Researcher: An aspartate on a helix of the Mycobacterium ahvazicum thioesterase meets both a serine and an arginine of our starting nanobody.

The target sequence is: MNVVHYLDFGSDAADALVRRIGVDETYRAKRRLGLFTAEHHLRYYSELIKDDTVDVYARVLQRSAKVVHLMSFTVDRHRQRLSGTLEIVLVHVDLVRRRPEAIPADIAAGLDEHIGSSSRLGWVAPICGAMGVRP

The nanobody starts as: QVKLEESGGGLVQAGGSLRLSCAASGRTSKFSFLGWFRQTPGKERELVAAIINSLGMAHYADSVKGRFTISRDNAKSTVYLQMNSLKPEDTAVYYCAARERGKRDLYWGPGTQVTVSS

Structure prediction before any mutation:
Amino acid sequence: MNVVHYLDFGSDAADALVRRIGVDETYRAKRRLGLFTAEHHLRYYSELIKDDTVDVYARVLQRSAKVVHLMSFTVDRHRQRLSGTLEIVLVHVDLVRRRPEAIPADIAAGLDEHIGSSSRLGWVAPICGAMGVRP
Amino acid sequence: QVKLEESGGGLVQAGGSLRLSCAASGRTSKFSFLGWFRQTPGKERELVAAIINSLGMAHYADSVKGRFTISRDNAKSTVYLQMNSLKPEDTAVYYCAARERGKRDLYWGPGTQVTVSS
């Protein structure tokens, strides 16, 4: 049983996504702001066997002034179907004051752009099969 | 090379507490995962708790939620498992485990025995 791989791969994909939007080491060091996980929910539908190849990708589902809702998808490459999902709620925080802080406009714009792009493409792939996990 | 070494195991009465430690060395800055598994004879190792990458995510098995707390001392490259309200079914060998980003295999410590008596 390798539930750790779902958690690890899913969080890596989510981290990579927020880094591409601009929330990376430089953002933390220079602006003293960051994203932290408040909640996560893992679902998996099959075990990954050692040496299984998977594709993992992440989507921004929505955001508020201080919160980002993400989902990562782990897809079994051989069977071309969803093996698991990791839903993640991130809170934007001021690292100095250690409390929630509004997402700056540049980061918010990046998140909103990604939400729009994902909505257009989400009907073609495993997302349609995974839409049943939406609240 | 990467080495993981557990400590803090032992015998404890049901309802008691233990704190496990895992000292990690070698390439620890590359870890995407650092956590704890446990194993009883004849069964596969099961994930107990883990800290996963820079998003600050902590994960717990359902059987230990609310009783166990995982934490990390980044300065010492050490991960801890605080185990409270221990039950006889928590009896197992506890293993520290780590994964480097981009690698599939886990590194394992030698394990530490935890025994919870009735």
């Amino acid at each position: 049983m390798n539930v750790v791989h779902y958690l690890d791969f899913g969080s890596d994909a989510a981290d990579a996504l927020v880094r591409r939007i601009g929330v990376d080491e430089t953002y933390r060091a220079k602006r003293r702001l960051g994203l932290f996980t408040a909640e996560h929910h893992l679902r998996y539908y099959s075990e990954l066997i050692k040496d299984d190849t998977v594709d993992v990708y992440a989507r921004v589902l929505q955001r508020s002034a201080k919160v980002v809702h993400l989902m990562s998808f782990t897809v079994d490459r051989h069977r071309q179907r969803l093996s698991g999902t990791l839903e993640i709620v991130l809170v934007h925080v001021d690292l100095v004051r250690r409390r929630p802080e509004a997402i700056p406009a540049d980061i918010a714009a990046g998140l909103d752009e990604h939400i729009g792009s994902s909505s257009r493409l989400g009907w073609v792939a495993p997302i349609c099969g995974a839409m049943g996990v939406r609240p | 090379q990467v080495k993981l070494e557990e400590s803090g195991g032992g015998l404890v009465q049901a309802g008691g507490s233990l704190r496990l430690s895992c000292a990690a060395s070698g390439r620890t800055s590359k870890f995407s995962f650092l956590g704890w598994f446990r194993q009883t004879p004849g069964k596969e190792r099961e994930l107990v708790a883990a800290i996963i990458n820079s998003l600050g995510m902590a994960h717990y098995a359902d059987s230990v939620k609310g009783r166990f707390t995982i934490s990390r001392d980044n300065a010492k490259s050490t991960v801890y498992l605080q185990m409270n309200s221990l039950k006889p079914e928590d009896t197992a060998v506890y293993y520290c485990a780590a994964r480097e980003r981009g690698k599939r295999d886990l590194y394992w410590g030698p394990g530490t025995q935890v025994t919870v008596s009735s």

Numbering sequentially along each chain, what surrounds that aspartate?

Modeller: It is the target's Asp8, in a helical stretch with hydrophobic Val4 and Leu7 and acidic Asp12 and Asp15. Neighbouring strands contribute Thr37, His40, Leu86 and Leu90. The nanobody's CDR2 bridges helix and strands, while CDR3 brings arginines to the acids. All structures and binding effects here are computed, not measured, and may be mistaken.

Researcher: What does S54T do in the nanobody's CDR2?

Modeller: The candidate is predicted to bind about as tightly as the starting design. Threonine's extra methyl turns a glancing contact with the target's Asp15 into a closer one, but the binder's Ser32 loses its hydrogen bond to Asp8. The swap is not kept.

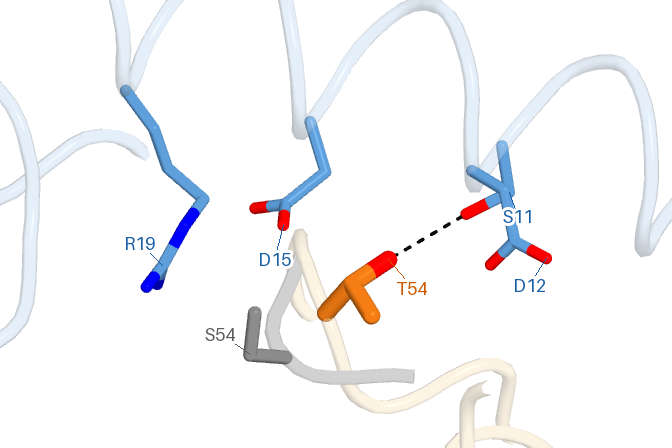
S54T near the target's Asp12 and Asp15, with the old side chain gray, the new one orange and target residues blue. These views use one predicted model apiece and draw its polar contacts as dashes; only those that persist from model to model count as bonds in the text.

Researcher: And M57T, in the same loop?

Modeller: Binding is predicted to be weaker. Methionine lies across the target's Thr37, His40 and Leu86, whereas threonine reaches only Thr37. A short, branched side chain probably cannot cover this strand surface.

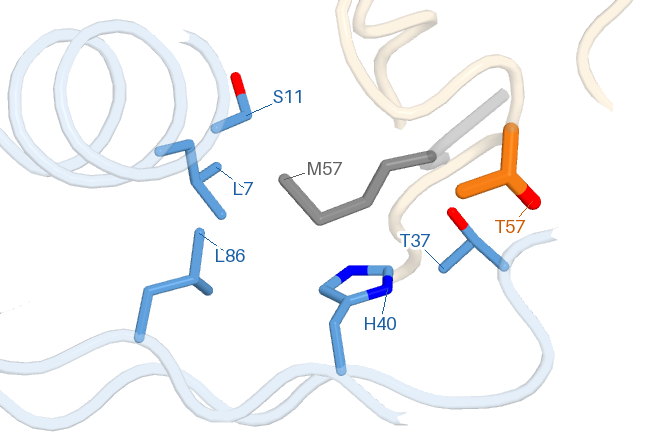
M57T with the target's Thr37, His40 and Leu86.

Researcher: How about R104H in CDR3?

Modeller: It is predicted to bind much more weakly. Arg104 hydrogen-bonds through its backbone to the target's His5 and also bonds to the backbone of Asp52. The histidine candidate has no reliable placement, so what replaces those bonds is unclear.

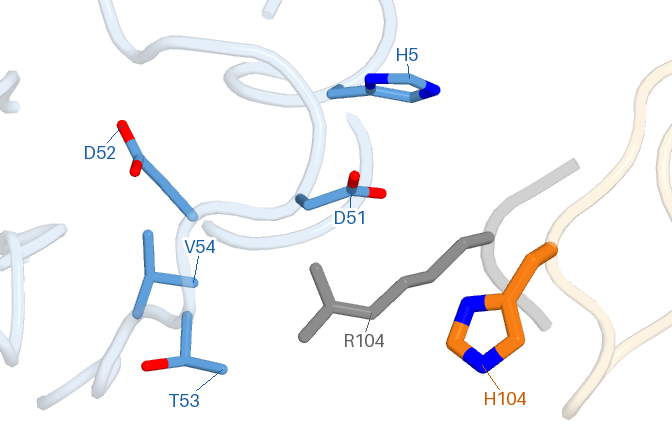
R104H near the target's His5 and Asp52.

Researcher: What follows from S32W in CDR1?

Modeller: Predicted binding hardly changes. Tryptophan, whose ring nitrogen can donate a hydrogen bond, preserves serine's link to the target's Asp8 and also rests against Asp12. There seems to be room for bulk, but the parent sequence stays.

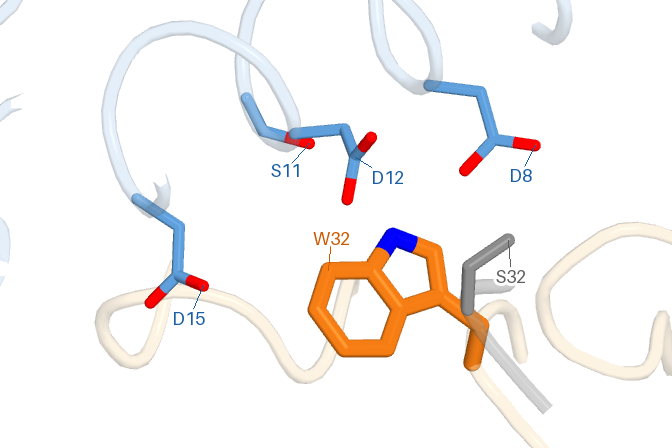
S32W beside the target's Asp8 and Asp12.

Researcher: What about H59S in CDR2?

Modeller: Much weaker binding is predicted. His59 leans against the target's Leu7 and hydrogen-bonds to His40, joining helix to strand. Serine is probably too small to do both, though the candidate's position is too uncertain to confirm that.

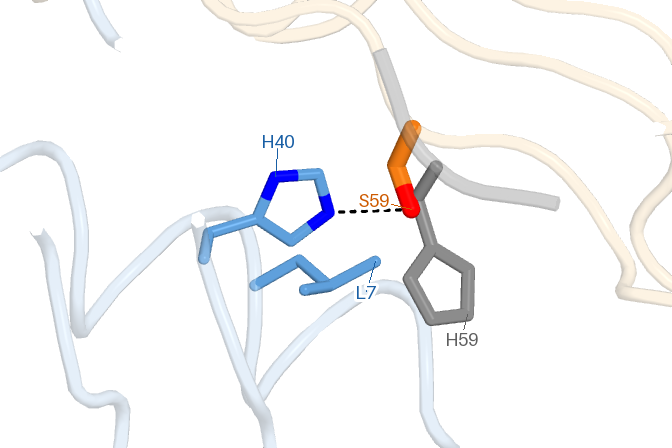
H59S with the target's Leu7 and His40.

Researcher: And reversing a CDR3 charge with R104E?

Modeller: This candidate is predicted to bind much like the parent sequence. The bonds to the target's His5 and Asp52 disappear, and glutamate sits near the similarly charged Asp51. The contacts do not explain why that is tolerated. Arginine stays.

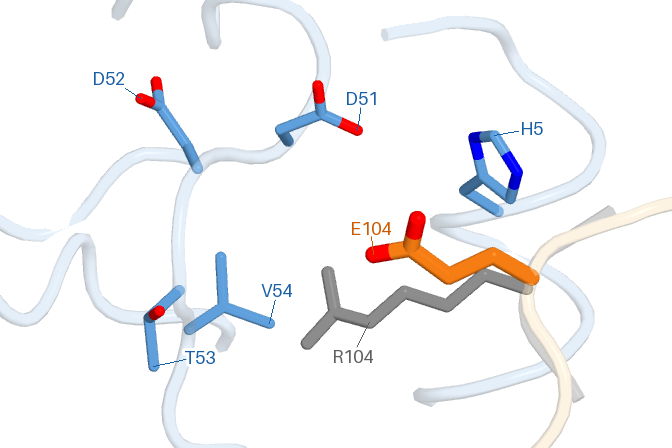
R104E near the target's His5, Asp51 and Asp52.

Researcher: How does F33Y fare in CDR1?

Modeller: It is predicted to bind more weakly. Tyrosine retains phenylalanine's contact with the target's Val4 and adds Asp8, but the framework's Phe37 and Leu47 lose Val4 and Val3, respectively. The added hydroxyl may shift the nanobody off this hydrophobic patch.

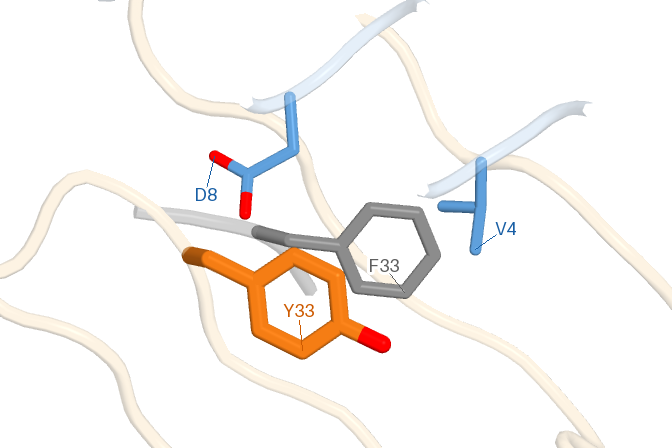
F33Y beside the target's Val4 and Asp8.

Researcher: What does A58I do in CDR2?

Modeller: It is predicted to bind more tightly and becomes the parent sequence. Both alanine and isoleucine merely brush the target's His40, and the binder's Arg104 loses its bond to Asp52, so contacts do not explain the gain. Isoleucine might steady the binder's local structure.

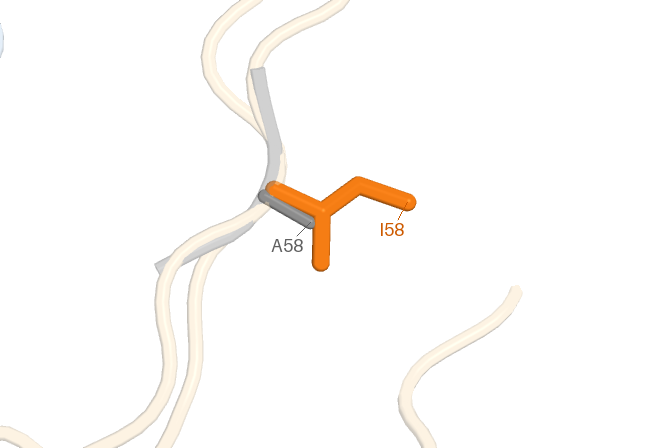
A58I, with no target residue close enough to be drawn.

Researcher: What about S32K in CDR1 together with L55T in CDR2?

Modeller: The pair is predicted to bind far more weakly. Where serine now only skims the target's Asp8, lysine hydrogen-bonds to Ser11 and forms a salt bridge with Asp12. Thr55 keeps leucine's backbone bonds to Thr37 and its Leu90 contact, and adds a hydrogen bond to Thr37, but gives up Ala14 and Asp15. Lost packing may outweigh the polar gains, although neither swap can be blamed individually.

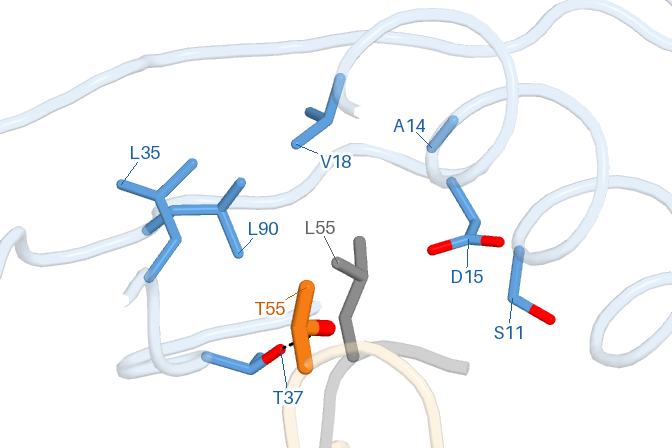
L55T with the target's Ala14, Asp15, Thr37 and Leu90.

Researcher: And L106R in CDR3?

Modeller: Predicted binding stays about level. Leucine has no lasting target contact here, while arginine reaches Val4 and forms a salt bridge with Asp8. Stripping water from those charges may offset their attraction. The swap is left out.

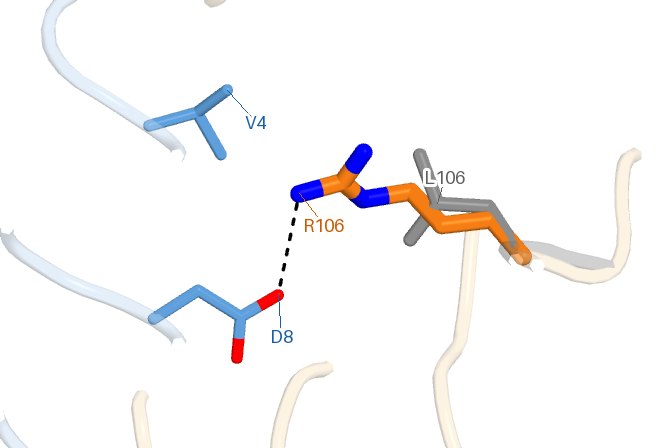
L106R near the target's Val4 and Asp8, with the old binder overlaid on the new pose.

Researcher: How do S54T and L55Y behave together in CDR2?

Modeller: They are predicted to weaken binding. Tyrosine extends beyond leucine's contacts to the target's Val18, Leu35 and Phe36, and hydrogen-bonds to Ala14 and Asp15. Meanwhile Thr54 only grazes Leu35, abandoning serine's contacts with Ser11 and Asp15 and its bond to Asp12. The larger ring may displace its neighbour, but the effects are not separated on this parent sequence.

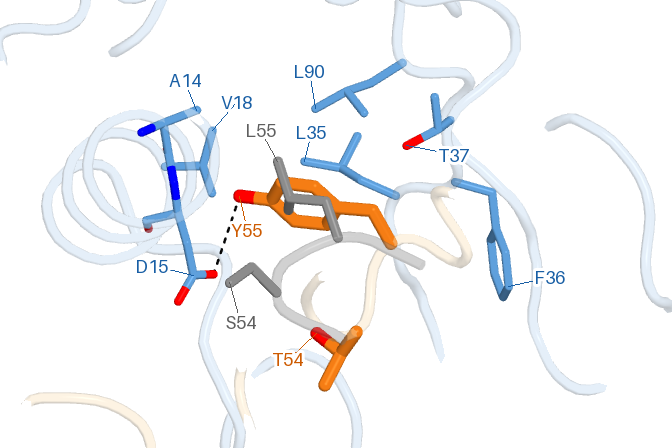
L55Y and S54T, with target residues including Asp15, Val18, Leu35 and Thr37.

Researcher: What does R104E do with Ile58 present?

Modeller: Now it is predicted to bind much more weakly, with no dependable placement on the target. Arg104 makes no persistent contact in this parent sequence, so no lost bond explains it. Since the swap was neutral earlier, its effect appears to depend on the background.

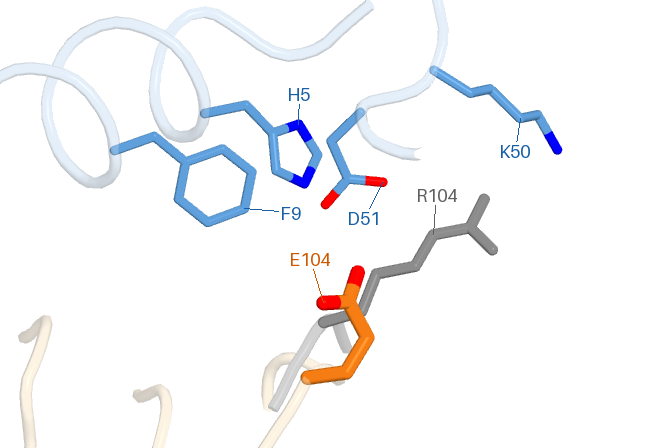
R104E near the target's His5 and Asp51, with the variant overlaid on the earlier design's pose.

Researcher: And F33M in CDR1?

Modeller: Tighter binding is predicted, and Met33 joins Ile58 in the parent sequence. Methionine meets the target's Val4 as phenylalanine does. The binder's Ile52 gains contact with Asp8, and Arg104 recovers its bonds to His5 and Asp52. A flexible hydrophobic chain may let the loops settle better than either aromatic ring does.

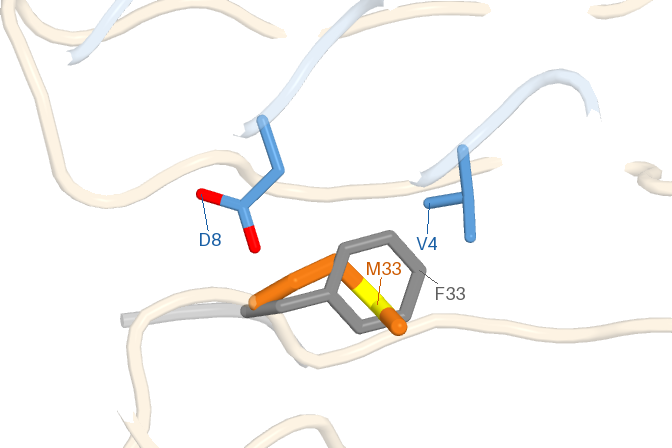
F33M beside the target's Val4 and Asp8.

Researcher: How does L106R fare on this parent sequence?

Modeller: It is predicted to bind about equally well. Leucine now touches the target's Val4 and His5, and arginine trades His5 for a salt bridge with Asp8. CDR2 gains contacts with Ser11 and Asp15, while Met33 and Leu47 leave Val4 and Val3. Those changes may cancel, and leucine stays.

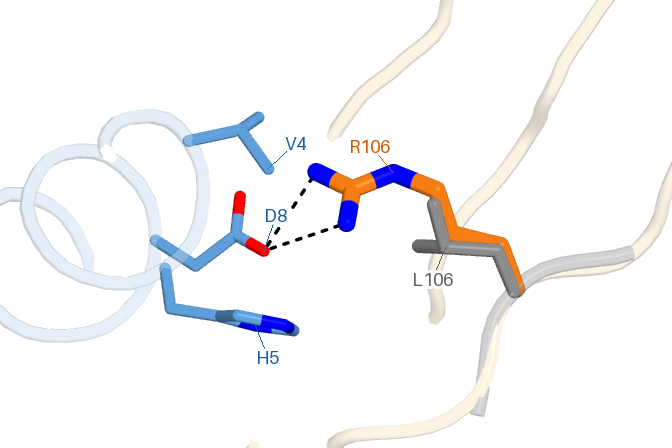
L106R near the target's Val4, His5 and Asp8, with the old binder overlaid on the new pose.

Researcher: What about I52Y in CDR2?

Modeller: The candidate is predicted to bind far more weakly. Tyrosine touches the target's Leu7 and Asp8, just as isoleucine does, but Met33, Leu47 and Ser54 lose Val4, Val3 and Ser11, respectively. In this setting the ring may push its neighbours away, even though Arg99 gains a salt bridge with Asp12.

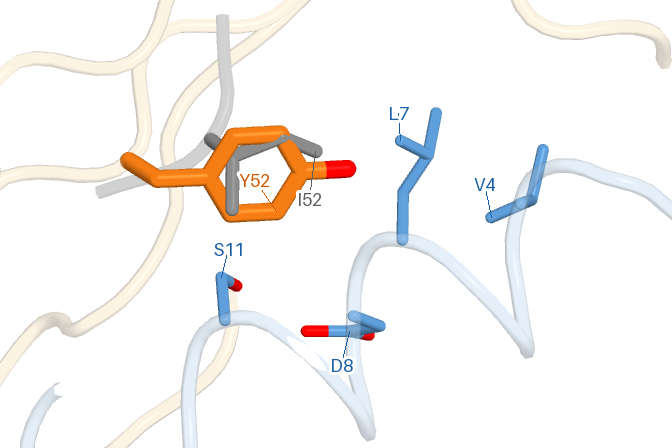
I52Y with the target's Leu7, Asp8 and Ser11.

Researcher: And S32L in CDR1?

Modeller: Predicted binding is much weaker. Serine's hydrogen bond to the target's Asp8 gives way to faint contact with Asp8 and Asp12. Given that tryptophan was tolerated earlier, the likelier problem is leucine's lack of a hydrogen-bond donor beside these acids, rather than its size.

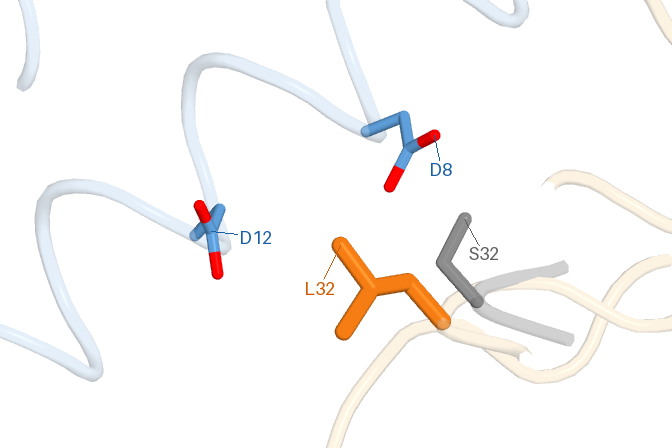
S32L beside the target's Asp8 and Asp12.

Researcher: What does L106N do in CDR3?

Modeller: It is predicted to bind more weakly. Leucine's contacts with the target's Val4 and His5 vanish, and asparagine finds no stable partner. It probably lacks both leucine's hydrophobic surface and arginine's charged reach.

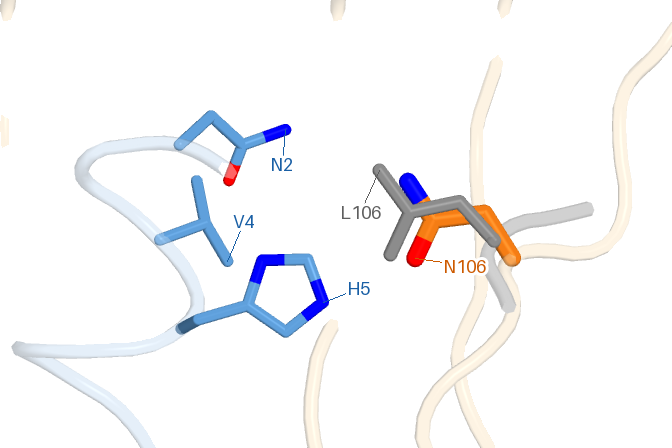
L106N near the target's Val4 and His5.

Researcher: And I52Y combined with L106R?

Modeller: This candidate is predicted to bind more tightly, so both swaps are kept. Tyr52 retains the target's Leu7 but contacts Ser11 instead of Asp8. Arg106 leaves leucine's partners, Val4 and His5, for a salt bridge with Asp8. The binder's Ser32 switches from Asp8 to Asp12, and Asn53 gains a bond to the Ser11 backbone, although Met33 loses Val4. Separately, on the same parent sequence, tyrosine was strongly unfavorable and arginine neutral, so the gain belongs to the combination. Arginine may support a shifted pose that accommodates the ring.

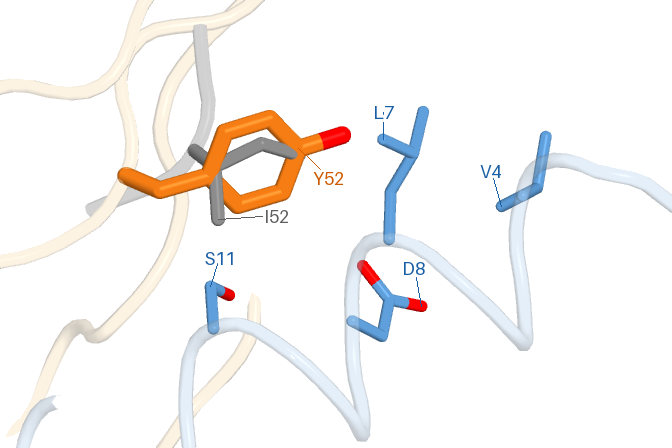
I52Y with the target's Val4, Leu7, Asp8 and Ser11.

Researcher: Which candidate comes out best overall?

Modeller: That one, carrying F33M, I52Y, A58I and L106R. It is predicted to bind much more tightly than the starting nanobody, with a confidently modelled interface.

Its sequence is: QVKLEESGGGLVQAGGSLRLSCAASGRTSKFSMLGWFRQTPGKERELVAAIYNSLGMIHYADSVKGRFTISRDNAKSTVYLQMNSLKPEDTAVYYCAARERGKRDRYWGPGTQVTVSS

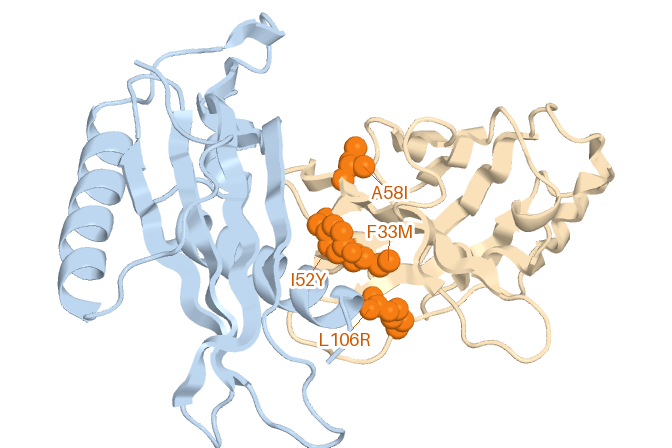
The final complex, with the target pale blue, the binder pale orange and side chains that differ from the start as orange spheres.

Researcher: So what does this target want from a binder?

Modeller: The predictions favor positive charges and hydrogen-bond donors along the acidic helix. The binder's Arg99 pairs with Asp8 and Asp12, Arg106 with Asp8, Ser32 with Asp12, and Ser54 with Asp15 and Arg28. Extra salt bridges alone do not guarantee a gain.

Toward the strands they favor hydrophobic reach. The binder's Leu55 covers Ala14, Val18, Leu35 and Leu90 while its backbone bonds to Thr37, and Met57 spans Thr37, His40, Leu86 and Ile88. His59 links Leu7 to His40, and the framework's Phe37 and Leu47 cover Val4. Methionine at binder position 33 and isoleucine at 58 are also favored, perhaps indirectly.

In the binder, the predictions argue against shortening Met57 or His59, and against leucine at 32, tyrosine at 33 or asparagine at 106. Replacing Arg104 is risky, and Tyr52 is favored only alongside Arg106.